The target was an archaeal protein containing a DUF192 domain, and the sequence used may represent just one domain of it.

Target sequence: MKKFALLFVVLLSLGCVQQPQQGATTPTVCVQGKACIEVETADEAGEQALGLMFRESLPENSGMLFIFPDSSPRSFWMKNTLIPLDIMWIDESKKIAGITENVQPCKADPCPSYPSRKPVKYVLEVNAGFAGRKGIKENDSVEFDLPE

Its binding site combined a short helical stretch with several loops bearing aromatic, proline and charged residues. The starting design was an 85-residue minibinder.

Starting sequence: EEINFYLKNPDEYFDYGLFFNSSESLEAEEWNTINYKILKKLSKLSLTEKQVKDLKEKGEAVVEFTAEVDGKTYEAAAVLRLKEQ

The predicted pose of the binder on its target:
């Protein structure tokens, strides 16, 4: 019998159940020459349905990047979203296809929806006013730095 | 079961999110009509044992489903979070 392998470690982490930065690169989306945003990614249906619901705040340079398998016209709504957002619609070529600014919270049905107007493969949600403060415009190029 | 009874009135018992894919461009009013018809389809589902367990233990469940609305099939997902009572 080999030595006993301690069942370690696993432990435990327990006390620090936070999802720590393990030295890995934080997922980031940069609008060329204007801003970089640290993102949570939503590339599964449940993550996309949840979105930024229930968030009471976002840091100034933080957001959520929605990643879809195809480029299509899309619509988003603000059901159970508690903070105002800017929605940046990003096409398959990673250019800003449009920006819907200052979209307001909605708690009670019915909630309005907001269309992309053009086919998009990605959607980036940030604090309302971010696009204006950073001078982000349609046709700006976007660069992704996402973990595998 | 109690959880499936609650699902019959989702806005009353849950803070919910809903997402569906469409292969065509939809104006806002049309999207909203389809969205709330999909919500009605959700309200008629029976949740799986795992989804019920997640709701009871975590207060939240993800429900992926398909819904036929006006002869067209949509792939949809809901997030259900029990309201504090």
């Amino acid at each position: 019998m080999k030595k006993f392998a301690l069942l370690f470690v696993v432990l435990l982490s327990l006390g620090c159940v936070q999802q720590p930065q393990q030295g890995a690169t934080t997922p980031t989306v940069c609008v060329q020459g204007k801003a970089c945003i640290e993102v949570e990614t939503a590339d599964e249906a449940g993550e996309q349905a949840l979105g930024l619901m229930f968030r009471e705040s976002l840091p100034e340079n933080s957001g959520m990047l929605f990643i879809f398998p195809d480029s299509s016209p899309r619509s988003f709504w603000m059901k159970n979203t508690l903070i105002p957002l800017d929605i940046m619609w990003i096409d398959e070529s990673k250019k800003i296809a449009g920006i819907t600014e200052n979209v307001q919270p909605c708690k009670a049905d019915p909630c309005p929806s907001y269309p992309s107007r053009k086919p998009v493969k990605y959607v980036l949600e940030v604090n309302a006013g971010f696009a204006g403060r950073k001078g982000i415009k349609e046709n700006d190029s976007v660069e992704f730095d996402l973990p595998e | 079961e109690e959880i499936n009874f609650y699902l019959k009135n989702p806005d009353e018992y849950f803070d919910y999110g809903l997402f569906f894919n469409s292969s065509e461009s939809l104006e806002a009013e049309e999207w909203n009509t389809i969205n709330y018809k999909i919500l009605k389809k959700l309200s008629k589902l029976s949740l799986t044992e795992k989804q019920v367990k997640d709701l009871k233990e975590k207060g939240e469940a993800v429900v992926e489903f398909t819904a036929e609305v006006d002869g067209k099939t949509y792939e949809a997902a809901a997030v259900l979070r029990l309201k504090e009572q």

All structures and binding outcomes here were predictions, with no experimental measurements behind them.

In the starting model, the binder's first strand ran past the target's Trp77, and its second helix faced the target loop from Asp109 to Ser113. Its second and third strands covered the target's Ala45 to Phe54. Every edit was made in the binder, and each variant was compared with the current lead, initially the starting design.

Arg81Glu, in the third strand, was predicted to bind far worse. The arginine had rested against the target's Phe54, whereas the variant had no reliable binding pose. An arginine can lie along an aromatic face, which probably suited a shorter, negatively charged glutamate poorly.

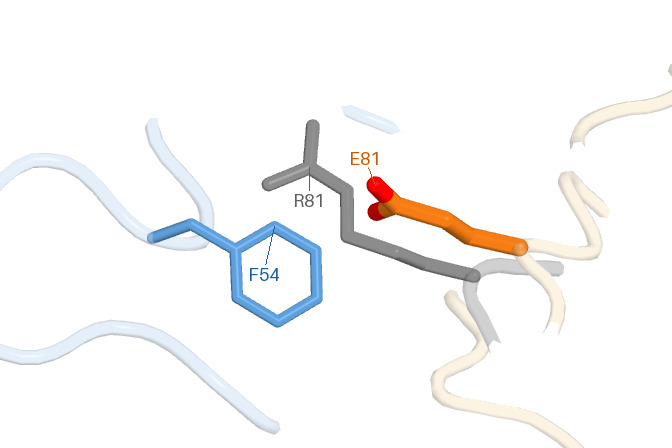
Arg81Glu beside the target's Phe54, with the old side chain gray, the new one orange and target residues blue. These views use one predicted model apiece and draw its polar contacts as dashes; the discussion ignores those that don't recur across predictions.

Ser25Arg, Glu64Arg and Ala77Leu together were strongly disfavored by the calculation. The loop serine had touched the target's Pro73, and both strand residues had met its Ala45. All three replacements added bulk, but without a dependable model of the complex, none could be singled out.

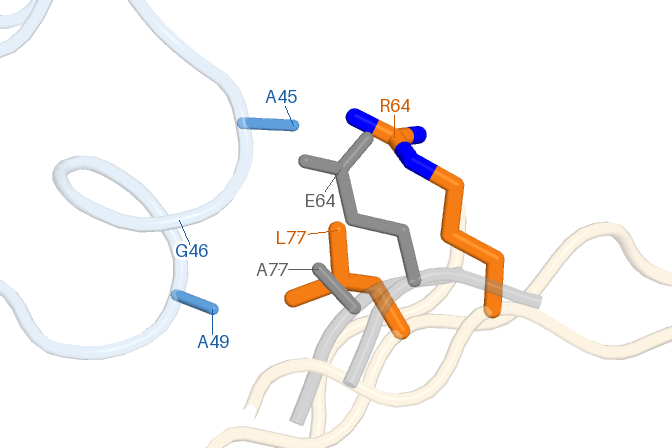
Ala77Leu and Glu64Arg near the target's Ala45, Gly46 and Ala49.

With Asn32Leu, in the second helix, predicted binding became much worse. The asparagine had hydrogen-bonded to the target's Ser113, while leucine only grazed its Trp77 and Cys111. The binder's Leu18 and Tyr36 also lost hydrogen bonds, suggesting that this small polar residue helped seat its surroundings.

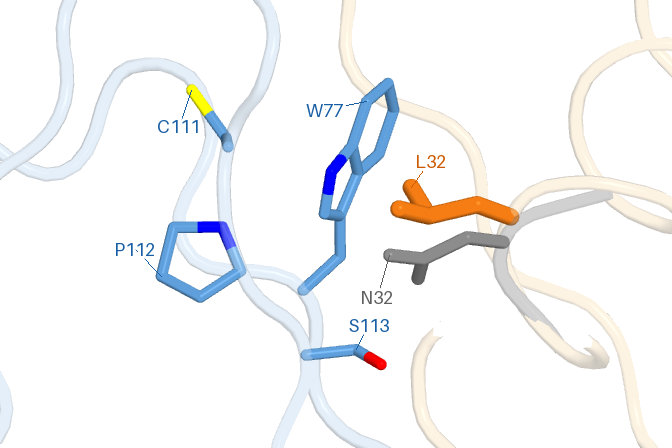
Asn32Leu among the target's Trp77, Cys111, Pro112 and Ser113.

Ala28Leu, one helical turn earlier, was predicted to bind worse. Leucine lay against the target's Pro112 and Ser113, but alanine's backbone hydrogen bond to that serine was gone. The larger side chain may have held the backbone too far away.

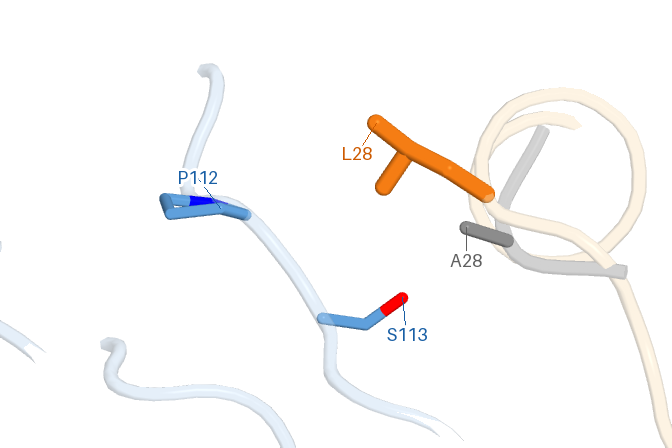
Ala28Leu next to the target's Pro112 and Ser113.

The calculation heavily disfavored Tyr16Glu, in the first strand. Tyrosine had nestled against the target's Trp77 and Lys79, hydrogen-bonded to its Asp109, and made a backbone hydrogen bond to its Asn80. The variant could not be placed with confidence, plausibly because glutamate removed the ring and brought negative charge near that aspartate.

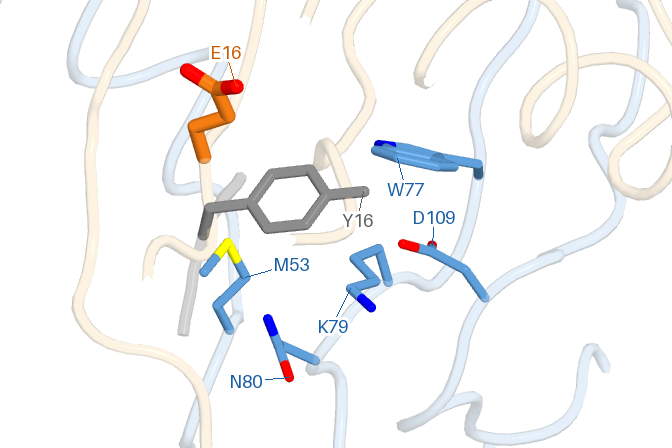
Tyr16Glu, overlaid on the earlier design's pose, with the target's Trp77, Lys79, Asn80 and Asp109.

Combining Tyr16Trp, Trp31Arg and Glu64Lys also gave far worse predicted binding. Position 16 stayed aromatic but lost its hydroxyl, position 31 gave up a ring that had contacted the target's Ser75, Trp77 and Ser113, and the charge beside the target's Ala45 was reversed. No trustworthy pose emerged to separate these effects.

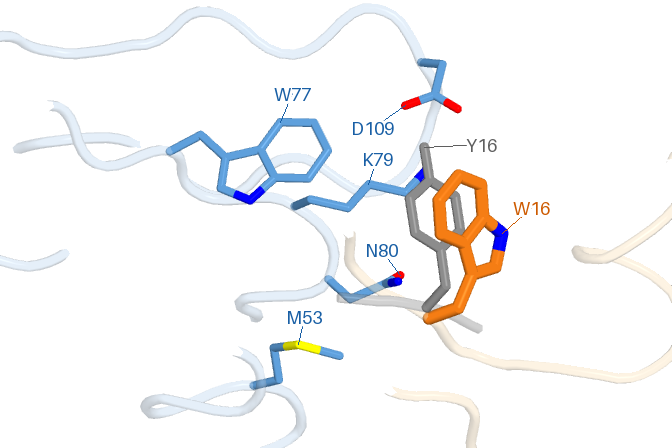
Tyr16Trp, overlaid on the earlier design's pose, near the target's Trp77, Lys79 and Asp109.

Ser22Leu, Asn35Leu and Ala77Val were, as a set, predicted to bind much worse. The original residues had respectively skimmed the target's Ser72 and Pro73, leaned on its Trp77 and met its Ala45. Adding hydrophobic bulk at all three left the pose uncertain and the cause unresolved.

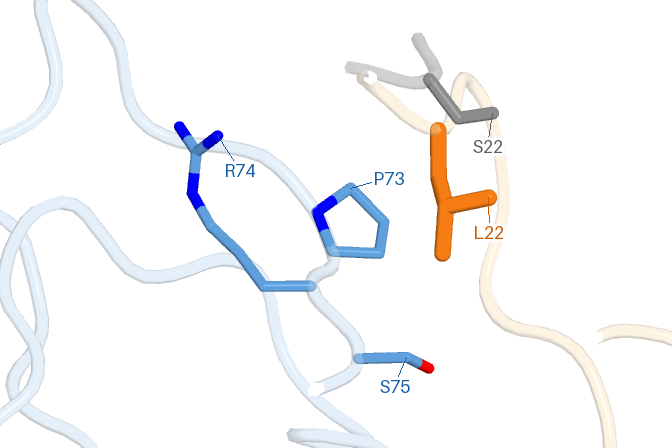
Ser22Leu beside the target's Pro73, Arg74 and Ser75.

Ser22Ile was favored by the calculation and became the current lead. Where the loop serine had hardly reached the target, isoleucine settled against its Pro73 and Arg74. Nonpolar contact with the proline ring and the arginine's carbon chain probably outweighed the packing lost by the binder's Ser25 and Tyr36.

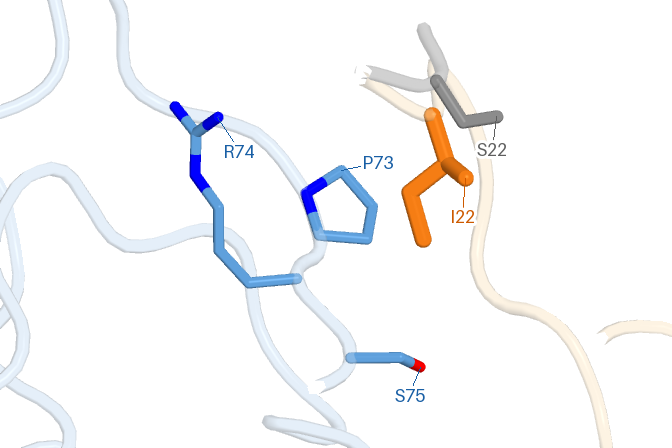
Ser22Ile beside the target's Pro73, Arg74 and Ser75.

Ala77Leu on its own was predicted to bind far worse. Leucine still touched the target's Ala45, and other binder residues gained contacts, but the binder's Tyr16 lost its hold on the target's Lys79, Asn80 and Asp109. Extra bulk against the target helix seemed to shift the binder, at a cost elsewhere in the interface.

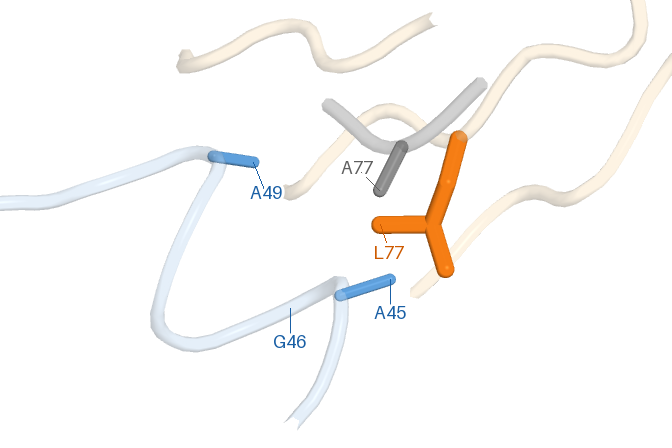
Ala77Leu facing the target's Ala45, Gly46 and Ala49.

The loop edits Ser23Asp, Ser25Thr and Leu26Tyr were strongly disfavored in the calculation. Both before and after, these positions only brushed the target around Pro73, Ser75, Pro115 and Arg117. The contacts did not explain the drop.

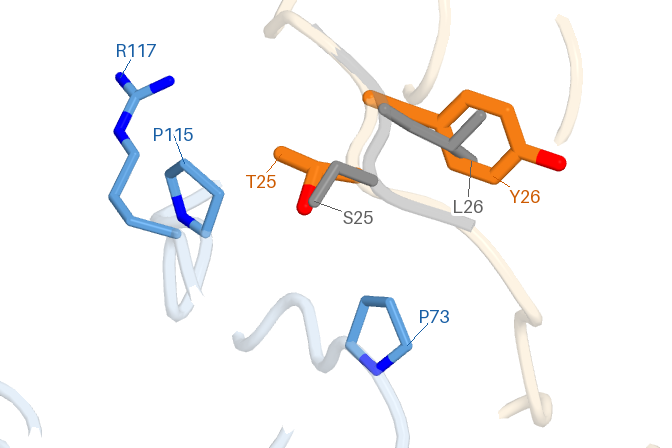
Ser25Thr and Leu26Tyr near the target's Pro73, Pro115 and Arg117.

A variant carrying Asp15Gln, Trp31Leu and Asn32Tyr was expected to bind much worse. In the current lead, the aspartate met the target's Phe54, the tryptophan covered its Ser75, Trp77 and Ser113, and the asparagine lightly touched its Cys111 and Ser113. The variant lacked a credible pose. Losing the asparagine was one plausible cause, given Asn32Leu, but was not isolated here.

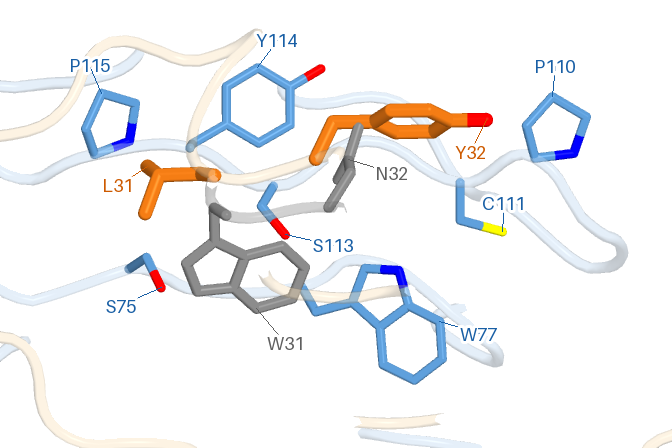
Trp31Leu and Asn32Tyr near the target's Ser75, Trp77, Cys111 and Ser113.

Predicted binding was also far worse with Glu24Tyr, Glu27Ser and Ala77Lys. These removed a glutamate at the fringe of the target's Pro73 and another paired with its Arg117, and put a long side chain where alanine had met its Ala45. No pose was convincing, though crowding at binder position 77 would fit the Ala77Leu result.

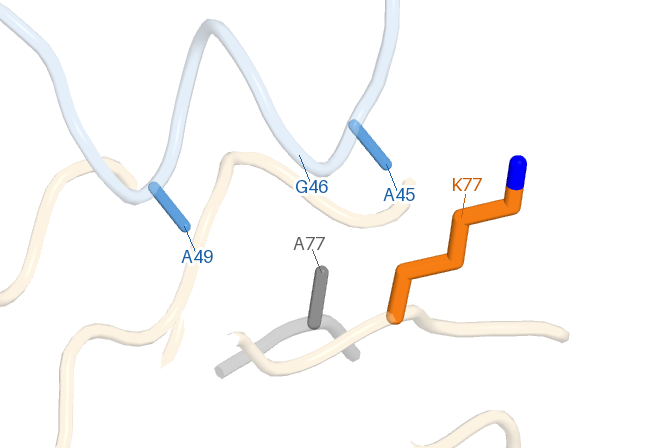
Ala77Lys, overlaid on the earlier design's pose, with the target's Ala45, Gly46 and Ala49.

Phe19Gln, Ile22Met and Trp31Met were jointly disfavored by the calculation, by a wide margin. The three positions lost contact with the target's Phe68, Pro73 and Trp77, respectively, although Met22 picked up its Ser75. The binder's Tyr16 and Leu18 each lost a hydrogen bond too. Exchanging rings and a branched side chain for flexible ones may have loosened the fit.

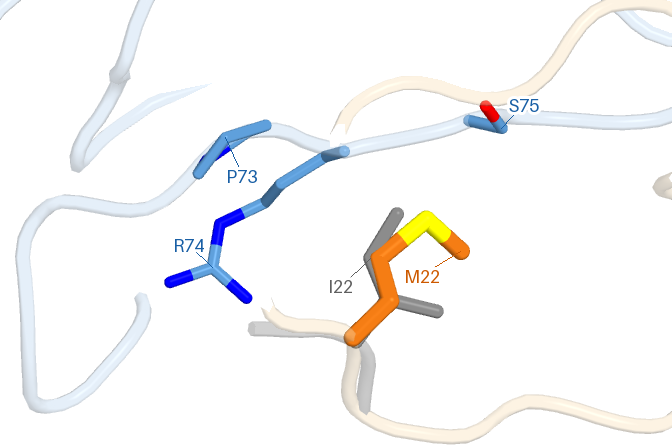
Ile22Met beside the target's Pro73, Arg74 and Ser75.

Asn35Arg, in the second helix, was predicted to bind better and was carried forward. Arginine kept asparagine's contact with the target's Trp77 and added a salt bridge to its Asp109, against which the binder's Asp11 and Tyr16 now also packed. A long, positive side chain appeared well matched to an aromatic ring with an acid nearby.

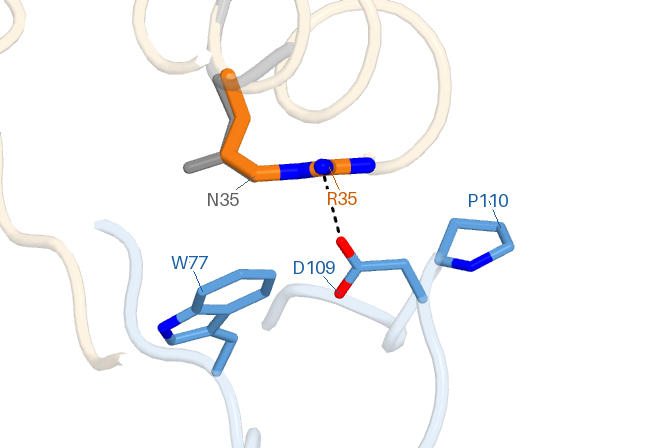
Asn35Arg with the target's Trp77, Asp109 and Pro110.

The calculation favored Glu1Asp, Trp31Leu and Val79Phe together, and all three joined the current lead. Position 1 made no lasting target contact either way. Leu31 kept the target's Ser75 and Ser113 and traded its Trp77 for Pro115, while Phe79 kept its Ala49 and Leu50 and reached Phe54.

Elsewhere, the binder's Leu18 gained packing with the target's Trp77, Asn32 with its Pro112, and Ser25 a hydrogen bond to its Arg117 backbone. The new packing around the target's Asp109 disappeared, as did the salt bridge from the binder's Arg35. Broader hydrophobic coverage may have compensated, but no single edit could be credited.

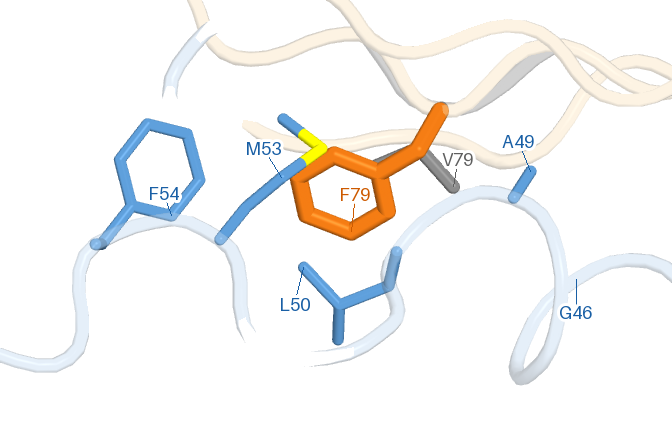
Val79Phe near the target's Ala49, Leu50, Met53 and Phe54.

Glu27Arg left predicted binding about the same and was not kept. The loop glutamate had formed a salt bridge with the target's Arg117, whereas arginine found no steady partner. That ion pair apparently contributed little, as is common where water competes for charges.

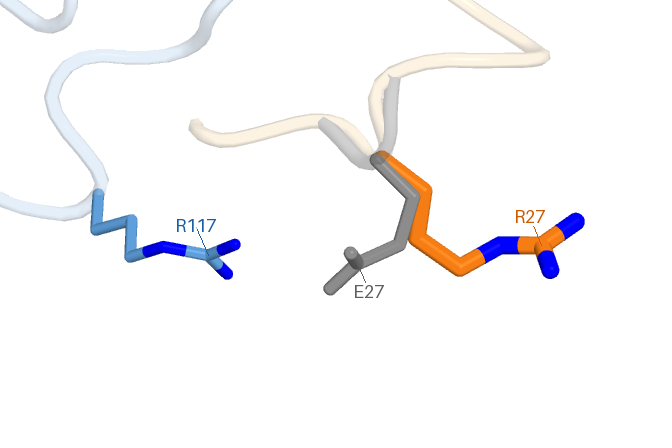
Glu27Arg near the target's Arg117.

Tyr36Phe was neither favored nor disfavored by the calculation, so tyrosine stayed. It had lain against the target's Trp77, Asp109 and Pro110 and hydrogen-bonded to that aspartate and the Cys111 backbone. Phenylalanine held no consistent contact, and the binder's Asn32 lost the target's Pro112. The contacts did not explain why this cost so little.

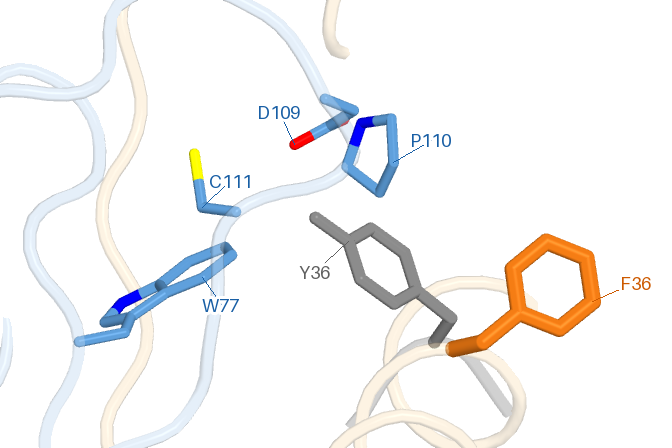
Tyr36Phe with the target's Trp77, Asp109, Pro110 and Cys111.

Phe19Arg, Phe20Met and Arg35Asp were predicted to bind far worse. Arg19 left the target's Phe68 for Phe76 and hydrogen-bonded to its Gln48 backbone, while Met20 added a backbone hydrogen bond with its Ser75. Asp35 kept a hydrogen bond to the target's Ser113 but lost Trp77, and the binder's Leu18 and Asn32 each lost a hydrogen bond. The new polar contacts, including others from the binder's Asn21 and Ile22, apparently could not offset these losses.

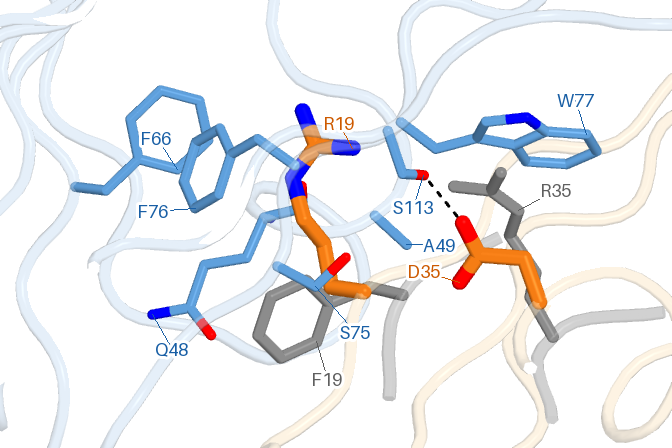
Phe19Arg and Arg35Asp near the target's Gln48, Ala49, Phe76, Trp77 and Ser113.

Phe79Tyr made little difference to predicted binding and was not adopted. Tyrosine preserved the contacts with the target's Ala49, Leu50 and Phe54 and added Met53, suggesting that the ring mattered more than the hydroxyl.

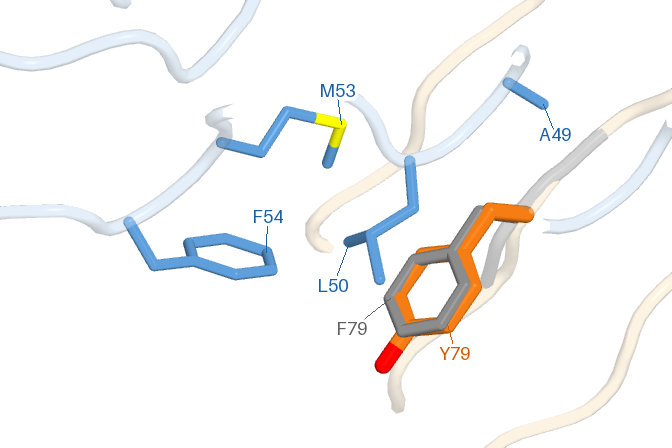
Phe79Tyr against the target's Ala49, Leu50, Met53 and Phe54.

The best design overall therefore carried Glu1Asp, Ser22Ile, Trp31Leu, Asn35Arg and Val79Phe. It was predicted to bind far better than the starting design, with a confidently modelled interface.

Final sequence: DEINFYLKNPDEYFDYGLFFNISESLEAEELNTIRYKILKKLSKLSLTEKQVKDLKEKGEAVVEFTAEVDGKTYEAAAFLRLKEQ

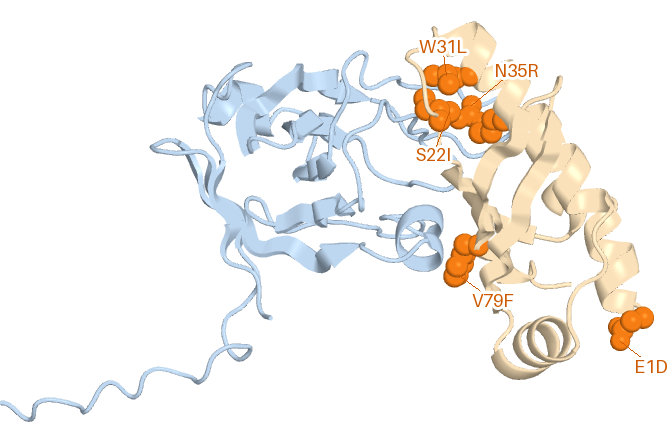
The whole final complex, with the target pale blue, the binder pale orange and side chains that differ from the start as orange spheres.

The predictions favored a binder that surrounded the target's Trp77, using tyrosine at position 16, the Leu18 backbone and arginine at 35. They favored isoleucine at 22 against the target's Pro73 and Arg74, with compact alanine at 28 and polar asparagine at 32 beside its Ser113. On the other side, the preferred arrangement was a small alanine at 77 facing the target's Ala45, an aromatic ring at 79 over its Leu50 and Phe54, and arginine at 81. Phenylalanine at 19 and leucine at 31 also belonged to the best design, although neither position was tested alone.

The calculations argued against glutamate at binder positions 16 or 81, leucine at 28 or 32, and added bulk at 77. They were largely indifferent to the charge at 27 and to a ring hydroxyl at 36 or 79. Added contacts tended to be favored only when the hydrogen bonds from the binder's first strand to the target survived.